Engineer: Which surface does this nanobody cover? The target is bacterial holo-[acyl-carrier-protein] synthase.

Target: MRIIGLGIDLADIARVERVFAKYPRFAERCFTPHEREYAFRFAKPERRLAARFAGKEAVMKSMGTGWRRIRWQDVEITGGGKPTVRVYGTAKRRAEMLGVTGFEVTITHTDKDALVFAIALGEH

Starting nanobody: QLQLVESGGGLVQAGGSLRLSCTASGSTGSMGWFRQGPGKEREFVANINPDSTTTYYADSVKGRFTISRDNAKNTLYLQMNSLKSEDTAVYYCAAAPSPNDEFNVWGKGTRVTVSS

The two are predicted to dock like this:
């Protein structure tokens, strides 16, 4: 197992909340129904949404690219304790091009920020 | 001990409207509505923060349901319009009175039945 790339992203929770409140169609394009329903079970859903947004960016960065080439919903962050990454469509094609067979992610947040670190992994 | 009491449930025809209320006995923090339909797991409906500046809705109810609160009366509301048979459920009021991130106080529920 080898490291193909690393990605990190820091998201301002309040700014993410304001952007999604102002642009609800963009929020719908960013998150899968599963990701939104998970976040909405919590008293402060903006924390979970910001973490998922940062997580998607971190995963894209770990593959040397960004949202211009990868659709937001093609990277899905699931789970609460140890998040799991699923890739589809544009993200899956990029992962295959690079020999990426999996990801490891970790998420932390304060009251103000969410931080996500992602590792893209491959086989020898 | 914080208590939540829902009211306003009942039988309504499809396309109709209903307004649920939830009265709290003390400080609540964020509040929300959840529902459990026949044979289904409990699901999220709507969430509102303490100062009413931010709301969230499940996709299945967006545009039809409106969550609101009156902090002076310690009361949470759910206005349900354009009701469908799939909205039939027991509706639960929930609160997160501590600074943590979880709804941990729940009401007993109020039943809503939407007939076709």
């Amino acid at each position: 197992m080898r490291i193909i790339g690393l990605g990190i992203d820091l998201a301002d929770i309040a700014r993410v909340e304001r952007v999604f409140a102002k642009y609800p169609r963009f929020a719908e394009r960013c998150f899968t129904p599963h990701e939104r329903e998970y976040a909405f079970r919590f008293a402060k859903p903006e924390r979970r949404l910001a973490a998922r947004f940062a997580g998607k960016e971190a995963v894209m960065k770990s593959m040397g690219t960004g949202w211009r080439r990868i659709r937001w919903q093609d990277v899905e962050i699931t789970g609460g304790g140890k998040p799991t990454v699923r890739v589809y469509g544009t993200a899956k094609r990029r992962a295959e091009m690079l020999g990426v067979t999996g990801f490891e992610v970790t998420i932390t947040h304060t009251d103000k920020d969410a931080l996500v670190f992602a590792i893209a992994l491959g086989e020898h | 001990q914080l208590q939540l009491v829902e009211s306003g449930g009942g039988l309504v025809q499809a396309g109709g409207s209903l307004r649920l209320s939830c009265t709290a006995s003390g400080s609540t923090g964020s509040m929300g509505w959840f529902r459990q339909g026949p044979g289904k797991e409990r699901e999220f409906v709507a969430n509102i923060n303490p100062d009413s500046t931010t709301t969230y809705y499940a996709d299945s109810v967006k545009g039809r349901f409106t969550i609101s609160r009156d902090n002076a009366k310690n009361t949470l509301y759910l206005q349900m319009n354009s009701l469908k048979s799939e909205d039939t459920a027991v509706y639960y009021c929930a609160a997160a009175p501590s600074p943590n991130d979880e709804f941990n106080v729940w009401g007993k529920g109020t039943r809503v039945t939407v007939s076709s």

Analyst: It covers a short loop and neighbouring helices, where exposed backbone and phenylalanines lie among charged side chains. The structures are modelled, and every statement about binding is a prediction drawn from them, not a measurement. Numbering is sequential along each chain, not an antibody scheme.

Engineer: Call the best design so far the reference. How does p.Asn47Val + p.Glu102Val in the binder compare with the start?

Analyst: It ranks far worse. Asn47, at the edge of CDR2, normally hydrogen-bonds to the backbone of target Phe42 and rests against target Pro45, while Glu102 in CDR3 only grazes the loop. The variant has no reliable pose, and neither substitution can be blamed alone.

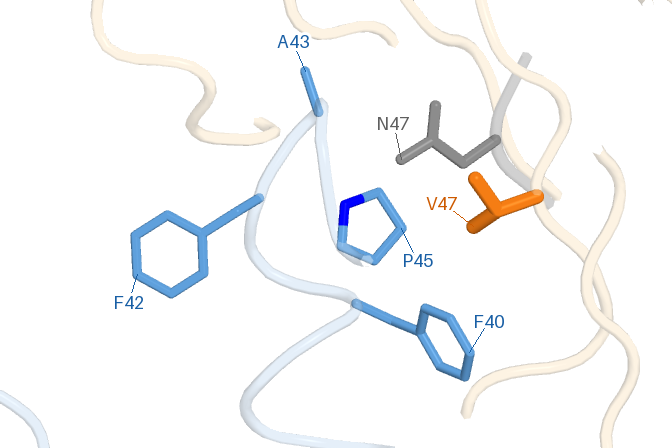
Binder p.Asn47Val with target Phe40, Phe42, Ala43 and Pro45; the old side chain is gray, the new one orange and the target blue. These views use one predicted model apiece and draw its polar contacts as dashes; the discussion ignores those that don't recur across predictions.

Engineer: What about p.Asp51Ser in CDR2?

Analyst: It is predicted to be beneficial and becomes the reference. Neither side chain touches the target steadily, so contacts don't explain the gain.

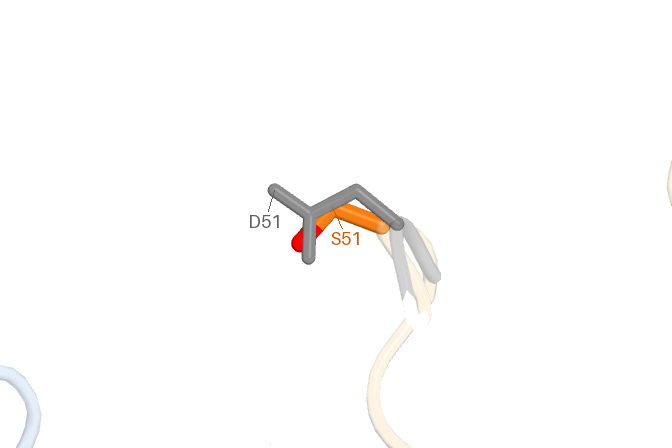
Binder p.Asp51Ser, with no target residue close enough to draw.

Engineer: And p.Phe103Leu in CDR3?

Analyst: That is expected to reduce affinity sharply. The phenylalanine lies against target Arg41, Phe42 and Ala43, whereas with leucine the binder cannot be placed confidently. Hydrophobicity alone seems insufficient.

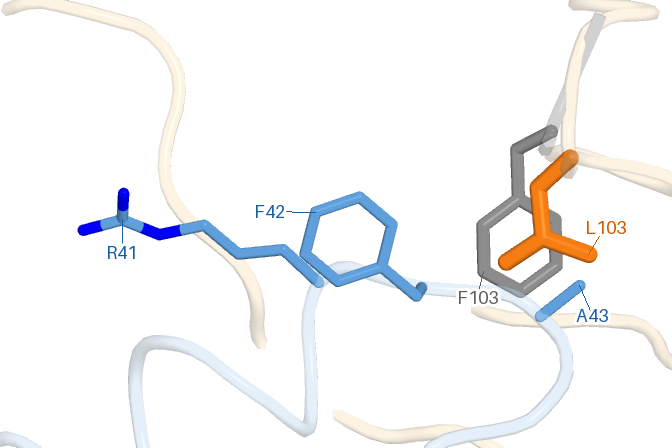
Binder p.Phe103Leu with target Arg41, Phe42 and Ala43.

Engineer: How does p.Asp101Glu, also in CDR3, fare?

Analyst: It ranks worse. Aspartate touches target Phe42, hydrogen-bonds to the backbone of target Lys44 and forms a salt bridge with target Arg48. Glutamate keeps only the backbone-to-backbone bond with target Ala43, which binder Ala96 now also touches. The extra methylene probably misplaces the charge.

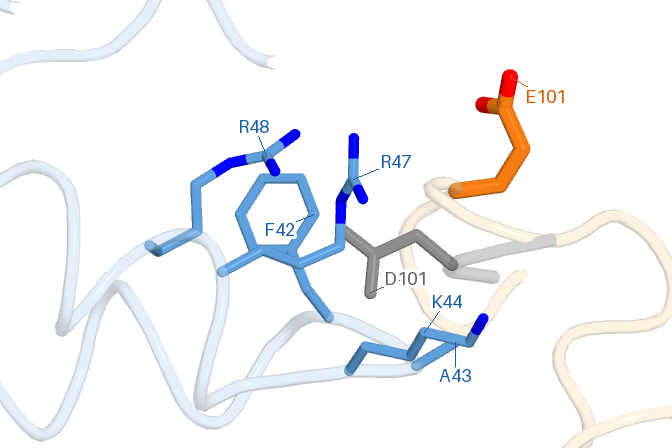
Binder p.Asp101Glu with target Phe42, Ala43, Lys44, Arg47 and Arg48.

Engineer: What does p.Asn47Met do?

Analyst: It is predicted to destabilize the complex. Methionine leans on target Pro45 but gives up the hydrogen bond to the backbone of target Phe42, apparently a poor exchange.

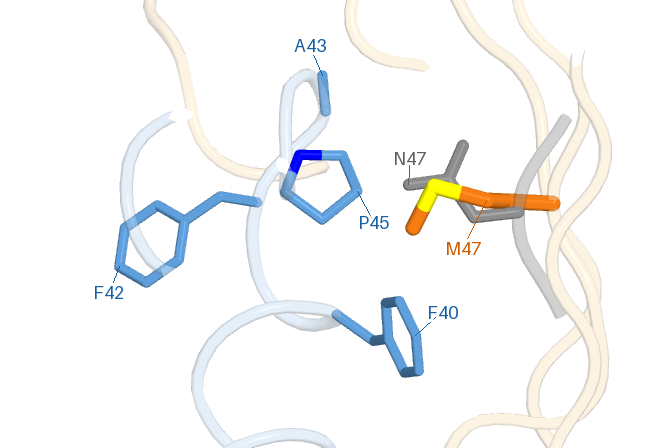
Binder p.Asn47Met with target Phe40, Phe42, Ala43 and Pro45.

Engineer: And p.Thr55Lys + p.Asn100Asp, in CDR2 and CDR3?

Analyst: The pair is predicted to be neutral and is not kept. Neither position holds a steady contact before or after, though binder Asp101 adds a hydrogen bond to the backbone of target Ala43.

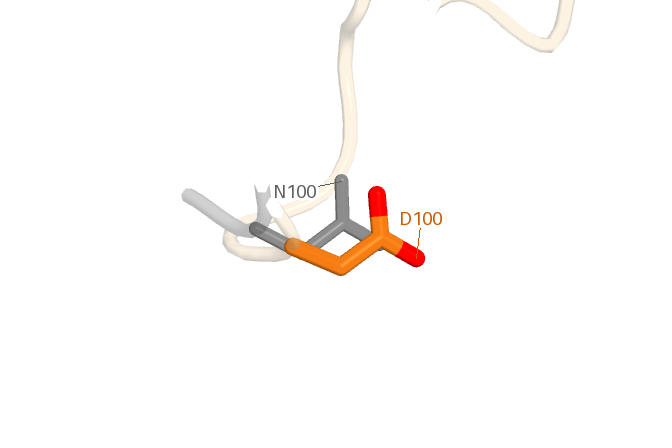
Binder p.Asn100Asp, with no target residue close enough to draw.

Engineer: How about p.Asn47Val + p.Asn100Gln?

Analyst: This round is predicted to be severely damaging, with no dependable pose. Asn100 has no steady contact to lose, while valine's side chain cannot bond to the backbone of target Phe42. Suspicion falls on valine, though it is not isolated.

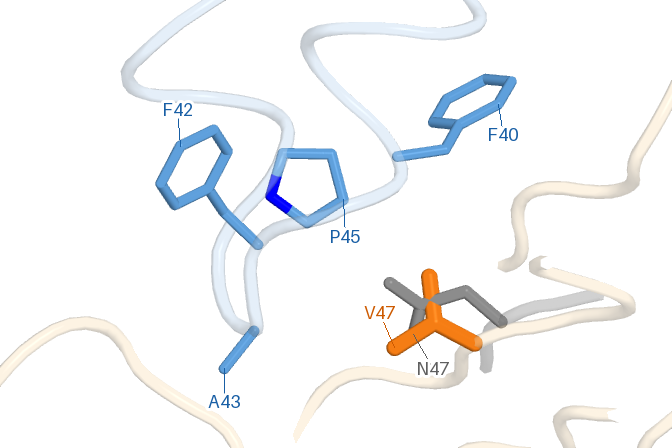
Binder p.Asn47Val with target Phe40, Phe42, Ala43 and Pro45.

Engineer: What comes of p.Thr54Asp + p.Asp101Tyr?

Analyst: A large drop in affinity is expected, and the binder's placement becomes uncertain. Thr54 in CDR2 brushes target Glu17, so aspartate there may be repelled. Replacing Asp101 also removes its salt bridge to target Arg48, and this round cannot separate the effects.

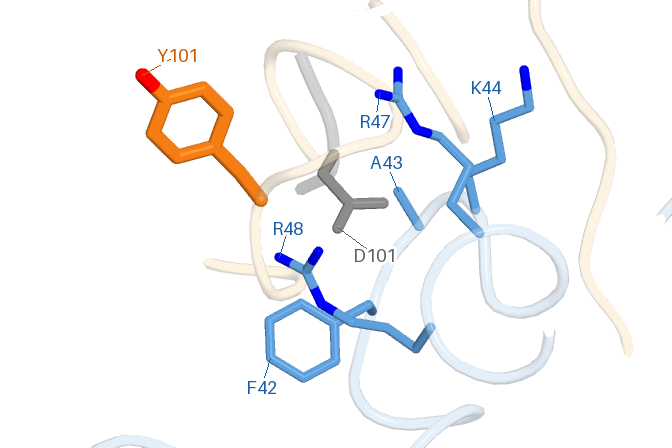
Binder p.Asp101Tyr with target Phe42, Ala43, Lys44, Arg47 and Arg48.

Engineer: And p.Phe103His?

Analyst: It is predicted to be strongly deleterious, with no convincing pose. Histidine is aromatic, but smaller and more polar. Taken with leucine, this suggests that target Arg41, Phe42 and Ala43 favor a broad, nonpolar ring.

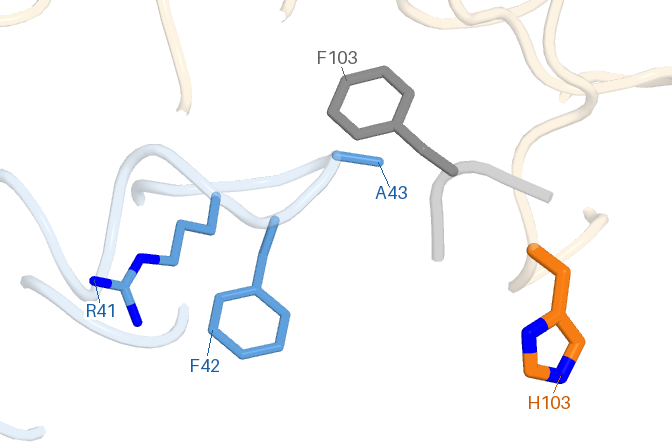
Binder p.Phe103His with target Arg41, Phe42 and Ala43.

Engineer: Where does p.Asn47Tyr + p.Pro50Ser land?

Analyst: It ranks worse. Tyrosine contacts target Phe40, Ala43 and Pro45, bonding to the backbone of Ala43 instead of Phe42. Binder Tyr56 leaves target Pro45 and engages target Arg36, perhaps crowded by the new ring. Position 50 in CDR2 has no steady contact either way.

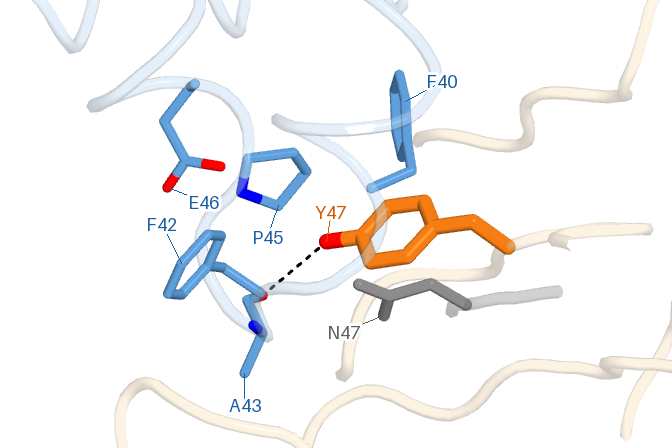
Binder p.Asn47Tyr with target Phe40, Phe42, Ala43, Pro45 and Glu46.

Engineer: What about p.Ser52Gly + p.Asp101Tyr?

Analyst: Together they are expected to enhance affinity, and both join Ser51 in the reference. Tyr101 keeps the backbone bond to target Ala43 and trades aspartate's other contacts for packing against target Lys44 and Arg47, whose long side chains suit a ring. Binder Phe34 gains contact with target Arg41, binder Thr54 with target Ala21, and binder Asn47 bonds to the backbone of target Phe40.

Position 52 makes no steady contact, but glycine may let CDR2 settle differently. Tyr101 also appears in the poorly ranked pair with Asp54, so its context seems to matter, and neither substitution earns sole credit.

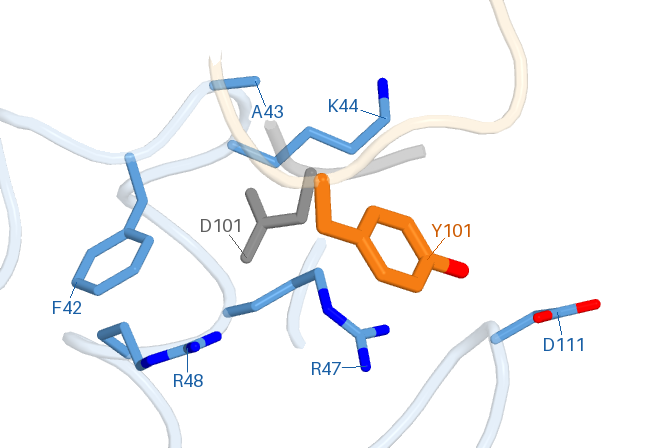
Binder p.Asp101Tyr with target Phe42, Ala43, Lys44, Arg47, Arg48 and Asp111.

Engineer: And p.Asn47Tyr + p.Tyr101Ser?

Analyst: That combination is predicted to be deleterious. Ser101 keeps the backbone bond but loses the packing on target Lys44 and Arg47. Tyr47 bonds to the target backbone at Ala43 in place of Phe40 and Phe42. The pose shifts, taking binder Phe34 and Phe44 off target Arg41 and bringing binder Asp59 near the like-charged target Glu28. Either substitution could be responsible.

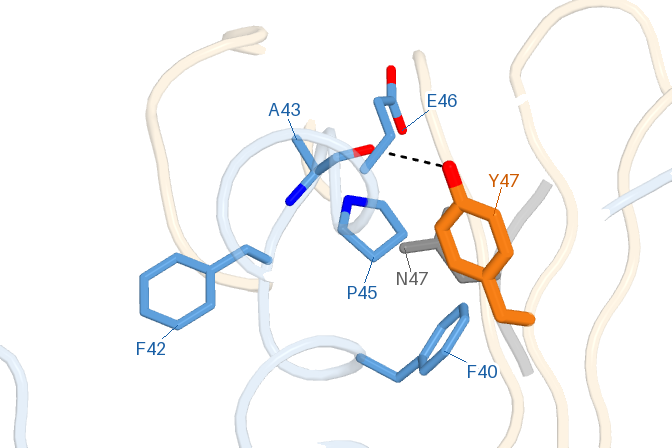
Binder p.Asn47Tyr with target Phe40, Phe42, Ala43, Pro45 and Glu46.

Engineer: How does p.Tyr56Met, on the strand leaving CDR2, compare?

Analyst: It ranks far worse and yields no trustworthy pose. Tyrosine nestles against target Phe20, Phe40 and Pro45 and hydrogen-bonds to target Glu46. Methionine offers neither ring nor hydroxyl, which plausibly explains the loss.

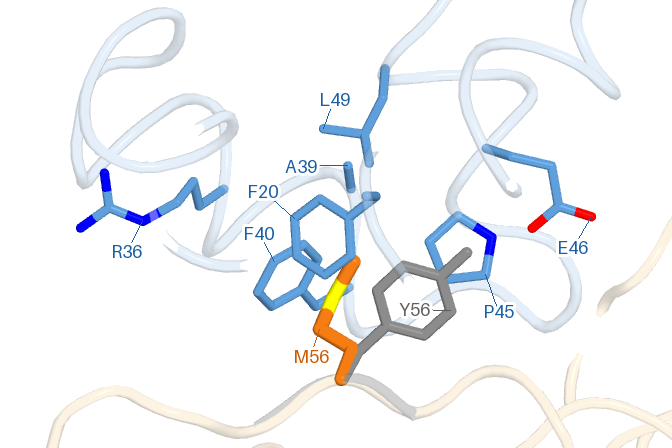
Binder p.Tyr56Met with target residues including Phe20, Phe40, Pro45 and Glu46.

Engineer: What of p.Pro97Thr + p.Pro99Ser in CDR3?

Analyst: The pair is predicted to be advantageous and is carried into the reference. Neither position contacts the target steadily, before or after. Elsewhere, binder Lys62 gains packing against target Glu28 but nears the like-charged target Arg36. Removing the prolines may relax CDR3, though the contacts offer no clear explanation.

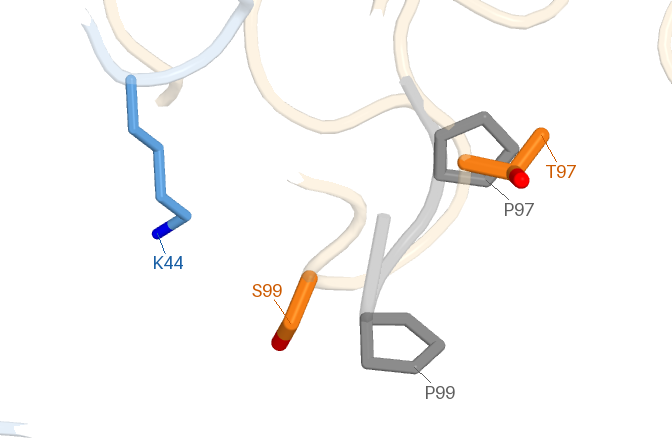
Binder p.Pro97Thr + p.Pro99Ser with target Lys44.

Engineer: And p.Thr54Ile?

Analyst: It is expected to reduce affinity. Isoleucine touches target Glu17 and Ala21 just as threonine does, but the hydrogen bonds from binder Asn49 to target Glu17 and binder Tyr56 to target Glu46 disappear, along with binder Lys62's packing on target Glu28. The added bulk may nudge the interface out of register.

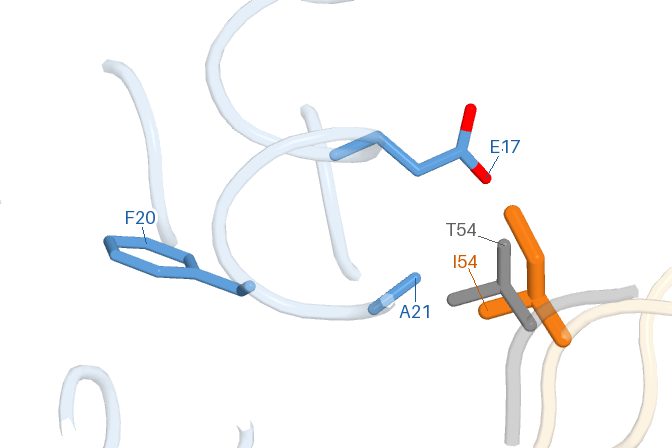
Binder p.Thr54Ile with target Glu17, Phe20 and Ala21.

Engineer: What does p.Asn49Asp in CDR2 do?

Analyst: It is predicted to destabilize the complex greatly. Asparagine hydrogen-bonds to target Glu17, whereas aspartate holds no steady contact, probably because the carboxylates repel. Binder Thr54 also loses target Glu17 and Ala21, and binder Tyr56 loses target Phe20.

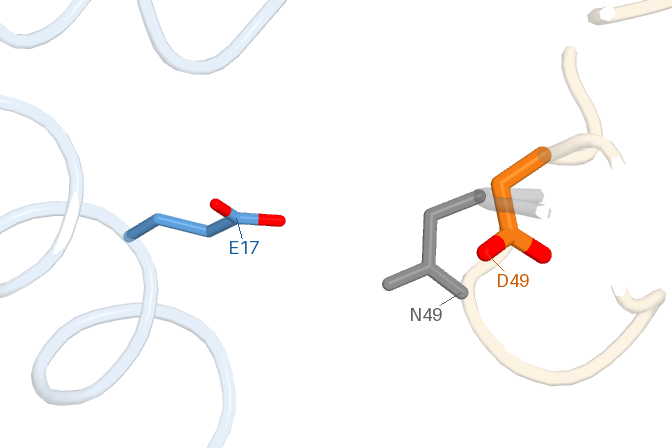
Binder p.Asn49Asp with target Glu17.

Engineer: Which design ranks best overall?

Analyst: The one carrying p.Asp51Ser + p.Ser52Gly + p.Pro97Thr + p.Pro99Ser + p.Asp101Tyr. It ranks far better than the start, and its interface is predicted with confidence.

Final nanobody: QLQLVESGGGLVQAGGSLRLSCTASGSTGSMGWFRQGPGKEREFVANINPSGTTTYYADSVKGRFTISRDNAKNTLYLQMNSLKSEDTAVYYCAAATSSNYEFNVWGKGTRVTVSS

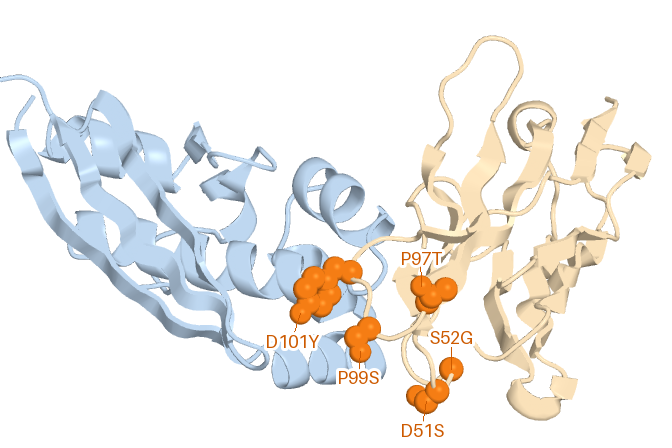
The whole final complex, with the target pale blue, the binder pale orange and side chains that differ from the start as orange spheres.

Engineer: So what does this target want from a binder?

Analyst: The predictions favor aromatic rings around the target stretch from Phe40 to Arg47. Binder Phe103 and Tyr56 have the clearest support, joined by Tyr101 in its final context and the framework's Phe34 and Phe44. They also favor small, neutral hydrogen-bonding side chains: binder Asn47 against the target backbone, and binder Asn49 and Thr54 beside target Glu17. Binder Ser30 bonds to the backbone of target Ala43, and binder Asp59 and Lys62 pair with target Arg36 and Glu28, though no round varies them.

Away from direct contact, the favored binder has Ser51 and Gly52, and lacks prolines at 97 and 99. The predictions argue against acids facing target Glu17, bulky or hydrophobic replacements at binder positions 47 and 54, and giving up Tyr56 or Phe103.